# Antibody variants against an MgtE intracellular domain-containing protein

The target was the magnesium transporter MgtE intracellular domain-containing protein from Oscillospiraceae.

Target sequence: MDENTKRMMEQLKADPAALRQLMQSRDGQALMQALTRPDNGAGLQRAMQSAMHGDMNVMAELVGRVAQSPEGAALMERVSQRLQK

Starting antibody Fv, numbered sequentially along each chain: VH: DVQLQESGPSLVKPSQTLSLTCSVTGDSISSGEWSWIRKFPGNRLEYMGFVLDKDDTYYNPSLKSRISITRDTSKNQYYLDLNSVTTEDTATYYCANELLDYWGQGTLVTVSA VL: DIVLTQSPATLSVTPGNSVSLSCRASQSVGFYLHWYQQKSHESPRLLIKYADQLVSGIPSRFSGSGSGTDFTLSINSVETEDFGMYFCQQSLLYPFTFGGGTKLEIK

Predicted starting complex, target first:
Amino acid sequence: MDENTKRMMEQLKADPAALRQLMQSRDGQALMQALTRPDNGAGLQRAMQSAMHGDMNVMAELVGRVAQSPEGAALMERVSQRLQK
Amino acid sequence: DVQLQESGPSLVKPSQTLSLTCSVTGDSISSGEWSWIRKFPGNRLEYMGFVLDKDDTYYNPSLKSRISITRDTSKNQYYLDLNSVTTEDTATYYCANELLDYWGQGTLVTVSA
Amino acid sequence: DIVLTQSPATLSVTPGNSVSLSCRASQSVGFYLHWYQQKSHESPRLLIKYADQLVSGIPSRFSGSGSGTDFTLSINSVETEDFGMYFCQQSLLYPFTFGGGTKLEIK
Repeated sequence: MDENTKRMMEQLKADPAALRQLMQSRDGQALMQALTRPDNGAGLQRAMQSAMHGDMNVMAELVGRVAQSPEGAALMERVSQRLQK
Repeated sequence: DVQLQESGPSLVKPSQTLSLTCSVTGDSISSGEWSWIRKFPGNRLEYMGFVLDKDDTYYNPSLKSRISITRDTSKNQYYLDLNSVTTEDTATYYCANELLDYWGQGTLVTVSA
Repeated sequence: DIVLTQSPATLSVTPGNSVSLSCRASQSVGFYLHWYQQKSHESPRLLIKYADQLVSGIPSRFSGSGSGTDFTLSINSVETEDFGMYFCQQSLLYPFTFGGGTKLEIK
């Protein structure tokens, strides 16, 4: 989780067009739903603010919770494959 | 303001190939997943598959050996080819975008001798 | 494949009354369940996405609820233009699958 998630986040930071395309895609919208739905986005907002200060642990924990379910794990795999070219 | 429109024959003989075209306006098919879905008599819907950029495809395993979905980005069209059809392939065929929120109006294809 | 079972198959209702349509999945689909309306000679129209999110432009008398395996589409005060077929669809696992539909008809 840590290395693959960090690699994915670094790839998206380096490629704004890829991030925009993902966010408009079915898989990206499905992932955003999983990240925001439990608390109307409060956890994601907190994770993004921590990441801006160099602390990726909150984001990794949030993404890790999504991946704990079979549904979330399937989404994470599809997102990872979509980003590989 | 995406619009999709199916075109092709309404009657196909058994053992032939069913070939349909989806013409897309209001968006480019060069990115995203572009889908085919069919609705059988009796209201059963079946997701058939999609074509993605770089010509990657997904096909429903029930159709994998008979189905091909291709695209022509210069015409902004994508295509369905379904080989070796039988009367069980009689259905209304729809094209749809990646999110399945824009659908064509559908075209009825009857497979009959 | 994930099987979606819709009930009832047919639902007769007098305009003005409220109804609920059921969709049950053979395994959990989380909240990756969507509802479509299809009237005679029309293409499907997306009503509800992700179990409970009303699509822009759809009347507020439509609502969705549920998660996991049990989902409900509710229509408050059915109007004459609401009669037709209703399908649920899951988008968690390929192939995407649809329910068999519920026909909403005038009583």

All structures and binding effects described here were computed, and none was measured.

## The acidic and aromatic contacts

The first variant, heavy-chain Glu33Trp + Leu99Asn with light-chain Tyr32Met + Asp52Tyr, ranked far lower than the starting design. Heavy-chain Glu33 had formed salt bridges with target Arg26 and Arg82, and light-chain Asp52 with target Arg37. The variant could not be placed reliably on the target. Losing the acids was a plausible cause, though no single change could be blamed.

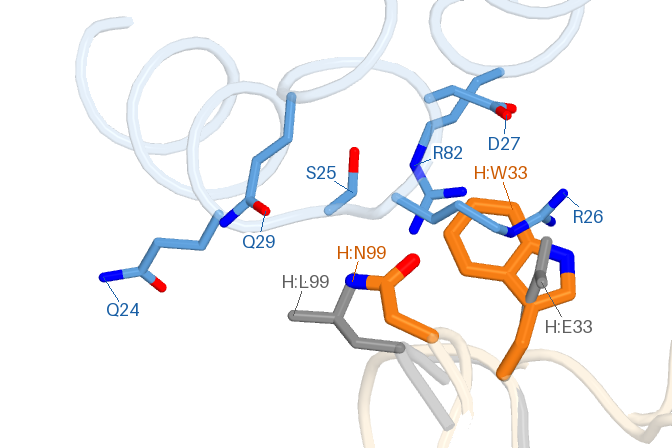
Heavy-chain Glu33Trp + Leu99Asn overlaid on the earlier pose near target Arg26, Gln29 and Arg82, with old side chains gray, new ones orange and target residues blue. The close-ups each come from a single predicted structure, whose polar contacts are dashed; the text follows the consensus of the predictions, so the two can differ.

Light-chain Gly30Glu + Phe31Met + Tyr32His + Tyr50Gly had far lower predicted affinity. The original aromatic rings had covered target Ala30, Gln33, Ala34 and Arg37 along one helix. No convincing binding mode emerged, perhaps because so much of that cover was altered at once.

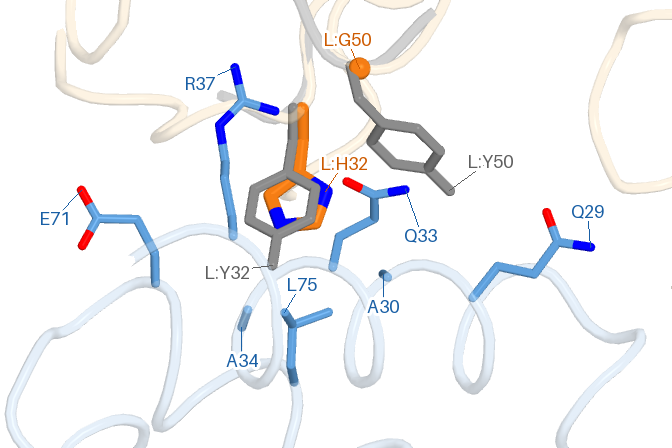
Light-chain Tyr32His + Tyr50Gly overlaid on the earlier pose near target Ala30, Gln33 and Arg37.

Light-chain Asp52Leu alone was expected to be a much weaker binder. Leucine is close to aspartate in size but cannot form its salt bridge with target Arg37. The modelled complex became uncertain, suggesting that the charge mattered.

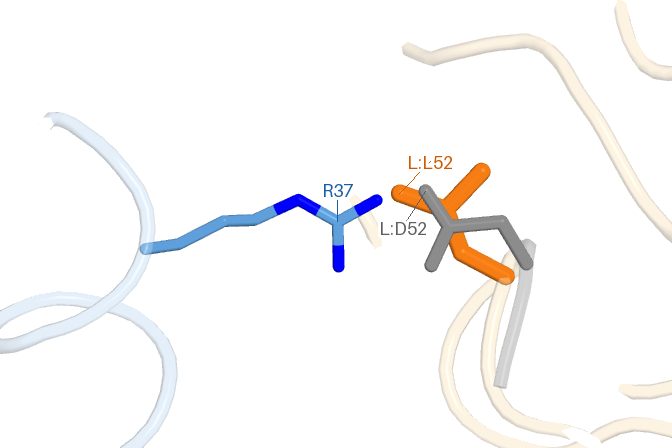
Light-chain Asp52Leu overlaid on the earlier pose beside target Arg37.

## The edges near target Glu71 and Lys85

With light-chain Gly30Tyr, predicted affinity was far lower. This CDR-L1 glycine had only grazed target Glu71, and the variant found no dependable orientation. A bulky ring may have been hard to accommodate there.

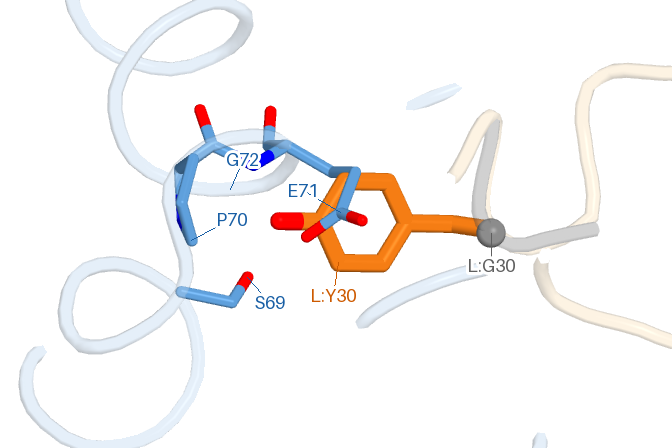
Light-chain Gly30Tyr overlaid on the earlier pose near target Ser69, Pro70 and Glu71.

Heavy-chain Lys54Gln ranked about level with the starting design, which remained the current lead. The lysine had only brushed target Lys85 and the glutamine made no lasting contact, so little seemed to be at stake.

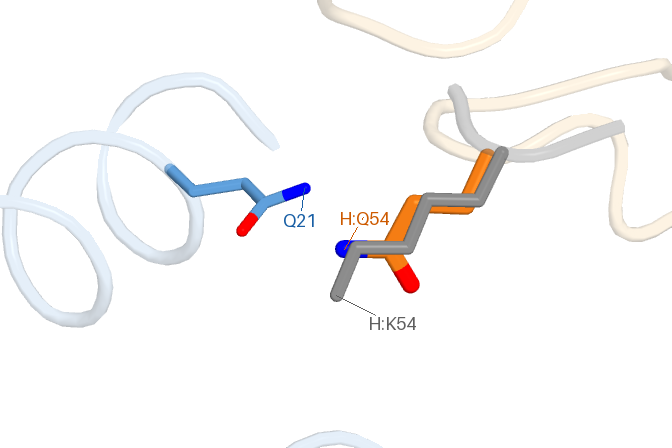
Heavy-chain Lys54Gln near target Gln21, with the old binder overlaid on the new pose.

Light-chain Gly30Lys ranked far lower. A positive charge near target Glu71 might have looked attractive, but the variant had no reliable placement. The glycine's faint contact did not explain so large a drop.

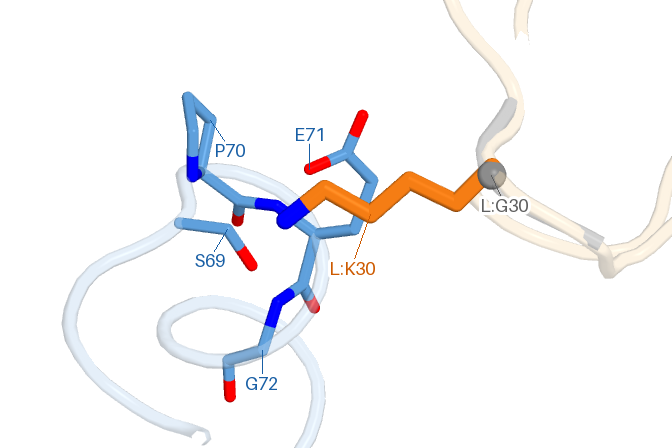
Light-chain Gly30Lys overlaid on the earlier pose near target Pro70, Glu71 and Gly72.

## Around the target's arginines

For light-chain Phe96Arg, predicted affinity was lower. The CDR-L3 phenylalanine had rested against target Arg26. An arginine would probably have set like charges side by side, although the new complex was too uncertain to show it.

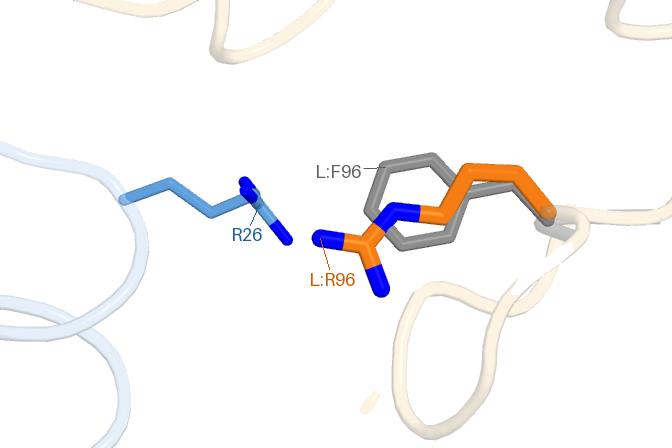
Light-chain Phe96Arg overlaid on the earlier pose beside target Arg26.

Light-chain Phe31His was expected to bind much more weakly. Phenylalanine had lain across target Gln33, Ala34 and Arg37, whereas histidine gave no trustworthy pose. Its smaller, more polar ring may have been a poor match for the alanine and the aliphatic stems of its neighbours.

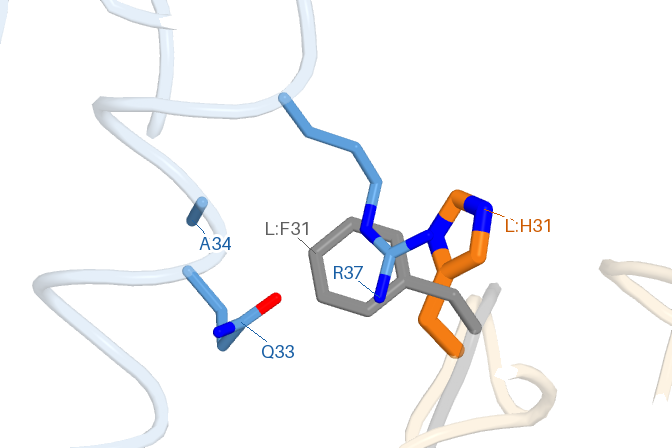
Light-chain Phe31His beside target Gln33, Ala34 and Arg37.

The heavy-chain Glu33Ser variant ranked far lower. Serine removed a possible repulsion from target Asp27, but also the charge that paired with target Arg26 and Arg82, and the binding mode became unclear. The salt bridges apparently outweighed the repulsion.

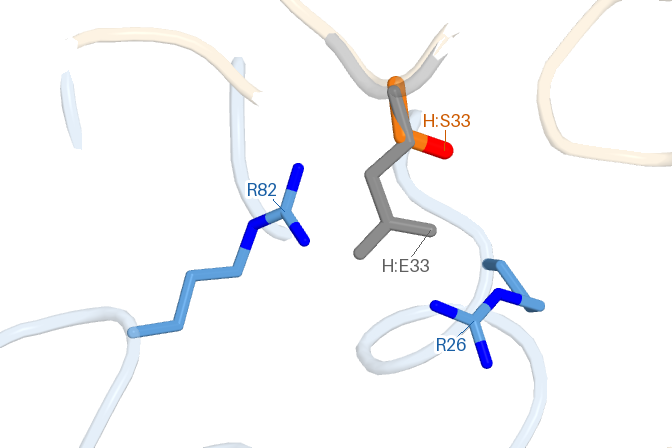
Heavy-chain Glu33Ser overlaid on the earlier pose near target Arg26 and Arg82.

Light-chain Tyr50Arg gave far lower predicted affinity. The CDR-L2 tyrosine had leaned on target Gln33 and made a backbone hydrogen bond to target Arg37. The variant could not be positioned with confidence. A flexible cation was probably a poor substitute for a ring on this arginine-bearing helix.

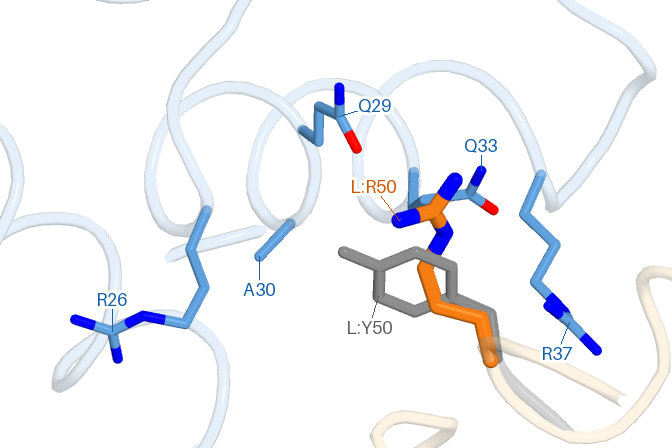
Light-chain Tyr50Arg overlaid on the earlier pose near target Arg26, Gln33 and Arg37.

## The helix face around target Ala30

Light-chain Tyr32Ser ranked higher and became the current lead. Tyrosine had pressed against target Ala30 and hydrogen-bonded to its backbone, while serine hardly reached it. Light-chain Phe31 also lost its contact with target Gln33.

The gains lay elsewhere. Light-chain Tyr50 now met target Gln29 and hydrogen-bonded to the backbone of target Arg26, and heavy-chain Lys54 bonded to the backbone of target Lys85. The smaller side chain may have let neighbouring loops settle more favourably against the target.

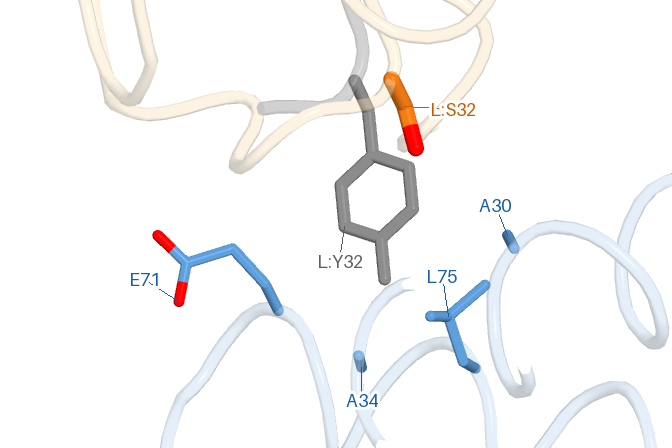
Light-chain Tyr32Ser with target Ala30, Ala34, Glu71 and Leu75.

On that background, light-chain Tyr50Phe had higher predicted affinity and was carried forward. Removing the hydroxyl cost the hydrogen bond to target Arg26, but the ring stayed against target Gln29, Ala30 and Gln33, and the backbone bond to target Arg37 survived. Heavy-chain Leu52 and Lys54 gained packing against target Arg82 and Lys85, respectively, and light-chain Ser91 gained a backbone hydrogen bond to target Arg78. The ring thus seemed to be the useful part of the tyrosine.

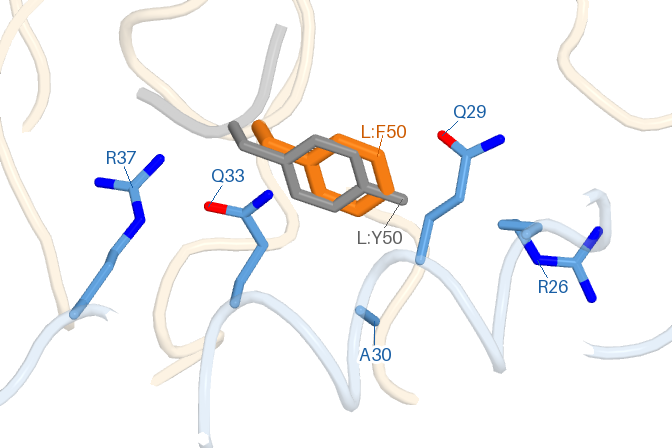
Light-chain Tyr50Phe with target Arg26, Gln29, Ala30 and Gln33.

Heavy-chain Asp56Glu with light-chain Gly30Leu + Phe31Tyr + Phe50Trp was expected to be a stronger binder, and became the current lead. Light-chain Trp50 kept the phenylalanine's contacts and added a hydrogen bond to target Gln29. Light-chain Tyr31 reached target Gln33 as well as Arg37, while light-chain Leu30, Ser28 and Leu93 gathered around target Glu71.

Heavy-chain Glu56 preserved the aspartate's salt bridge with target Lys85, although heavy-chain Lys54 lost its hold on that residue and light-chain Ser91 lost its bond to target Arg78. Broader light-chain packing may explain the gain, but no variant isolated any of these changes.

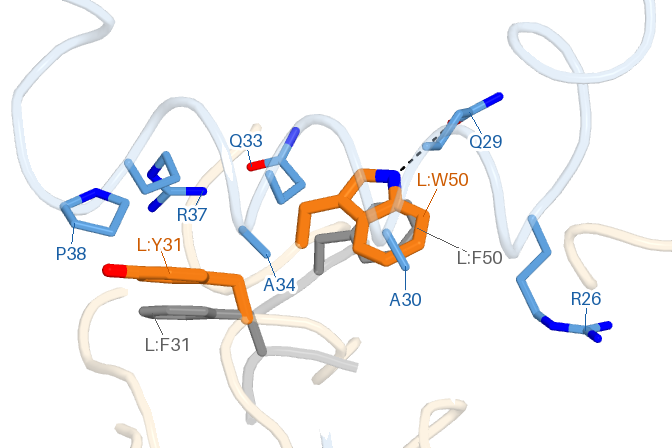
Light-chain Phe50Trp + Phe31Tyr with target Gln29, Ala30, Gln33 and Arg37.

## The light-chain rim

Light-chain Ser28Trp ranked far below the current lead. Serine had fitted against target Glu71, and with tryptophan the complex was no longer well defined. The large indole may have crowded this corner.

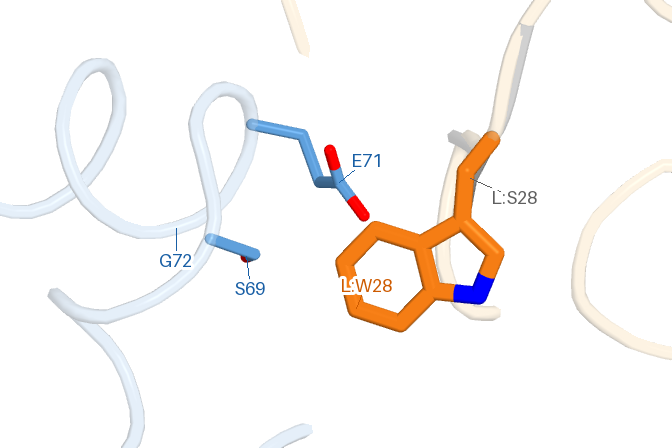
Light-chain Ser28Trp overlaid on the earlier pose near target Ser69, Glu71 and Gly72.

With light-chain Ser28Asn + Tyr31Leu + Ser91Leu + Leu92Ile, predicted affinity was far lower. Light-chain Leu92 had contacted target Glu71 and Leu75 and made a backbone hydrogen bond to target Arg78. The other replaced residues had met target Glu71, Gln33, Arg37 and Arg26. With so much altered and no credible pose to inspect, the cause could not be assigned.

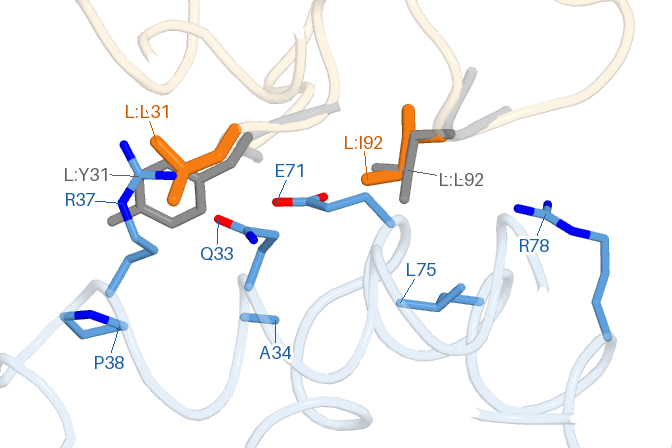
Light-chain Leu92Ile + Tyr31Leu overlaid on the earlier pose near target Gln33, Arg37, Glu71, Leu75 and Arg78.

Light-chain Gln53Tyr left predicted affinity essentially unchanged and was not kept. The glutamine had hydrogen-bonded to target Gln33 in the starting design, but by now only skimmed it and target Arg37. Tyrosine made no persistent contact, consistent with a peripheral position.

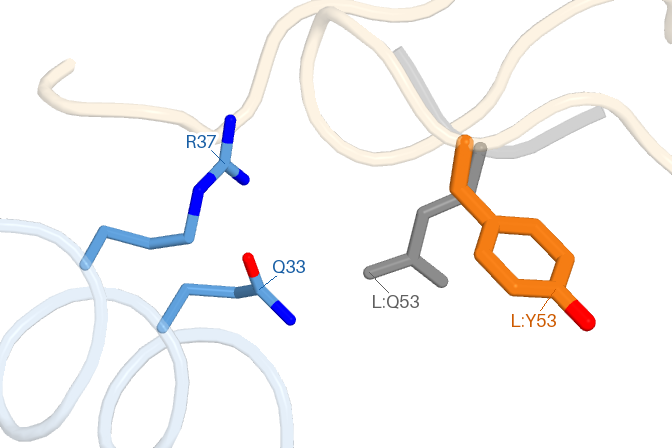
Light-chain Gln53Tyr near target Gln33 and Arg37.

Light-chain Leu30Phe was expected to be a much weaker binder. Like leucine, phenylalanine lay against target Glu71, but light-chain Tyr31, Ser91 and Leu92 lost their packing with target Gln33, Arg26 and Leu75, respectively. Heavy-chain Glu33 also came close to the like charge of target Asp27. The rigid ring seemed to keep its local contact by shifting the wider interface.

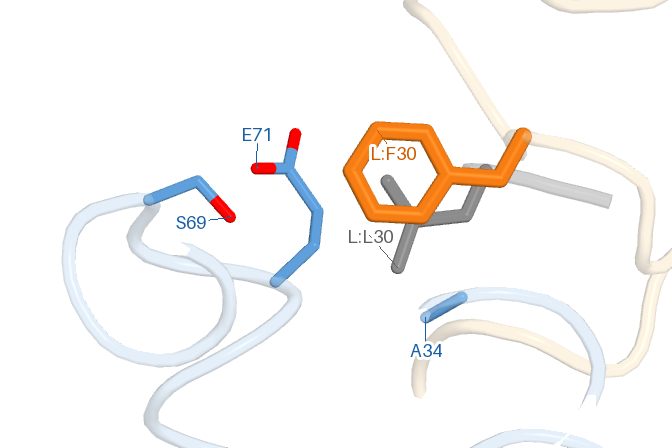
Light-chain Leu30Phe with target Ala34, Ser69 and Glu71.

## The interface as a whole

The best design carried heavy-chain Asp56Glu and light-chain Gly30Leu + Phe31Tyr + Tyr32Ser + Tyr50Trp. It ranked far higher than the starting design, and its interface was predicted with confidence.

Final sequence: VH: DVQLQESGPSLVKPSQTLSLTCSVTGDSISSGEWSWIRKFPGNRLEYMGFVLDKDETYYNPSLKSRISITRDTSKNQYYLDLNSVTTEDTATYYCANELLDYWGQGTLVTVSA VL: DIVLTQSPATLSVTPGNSVSLSCRASQSVLYSLHWYQQKSHESPRLLIKWADQLVSGIPSRFSGSGSGTDFTLSINSVETEDFGMYFCQQSLLYPFTFGGGTKLEIK

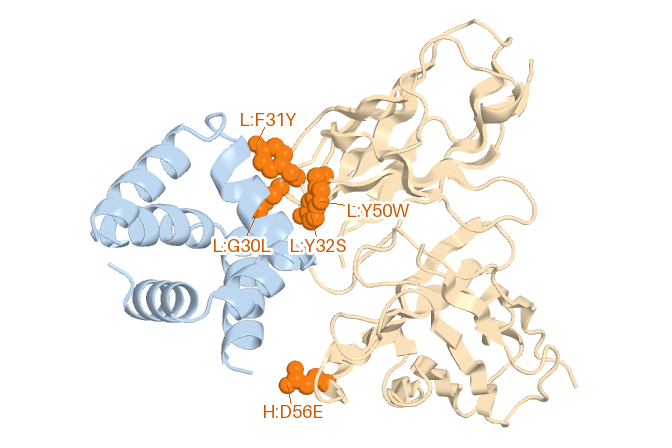
The final complex, with the target pale blue, the binder pale orange and side chains that differ from the start as orange spheres.

The predictions favoured acids facing the target's basic residues: heavy-chain Glu33 at target Arg26 and Arg82, and light-chain Asp52 at target Arg37. A neutral replacement at either position was very costly. Heavy-chain Glu98 and Glu56 also paired with target Arg82 and Lys85, respectively, though the need for their charges went untested.

For packing, they favoured aromatic rings at light-chain 31 and 50, along the target helix from Gln29 to Arg37, with a small serine at light-chain 32. Light-chain Phe96 suited target Arg26, and the best design placed light-chain Leu30, Leu92 and Leu93 around target Glu71.

The predictions argued against arginine at light-chain 50 or 96, histidine at light-chain 31, tryptophan at light-chain 28, and lysine, tyrosine or phenylalanine at light-chain 30. Overall, they favoured a binder that kept its salt bridges, laid broad rings on the helix and avoided bulky aromatics beside target Glu71.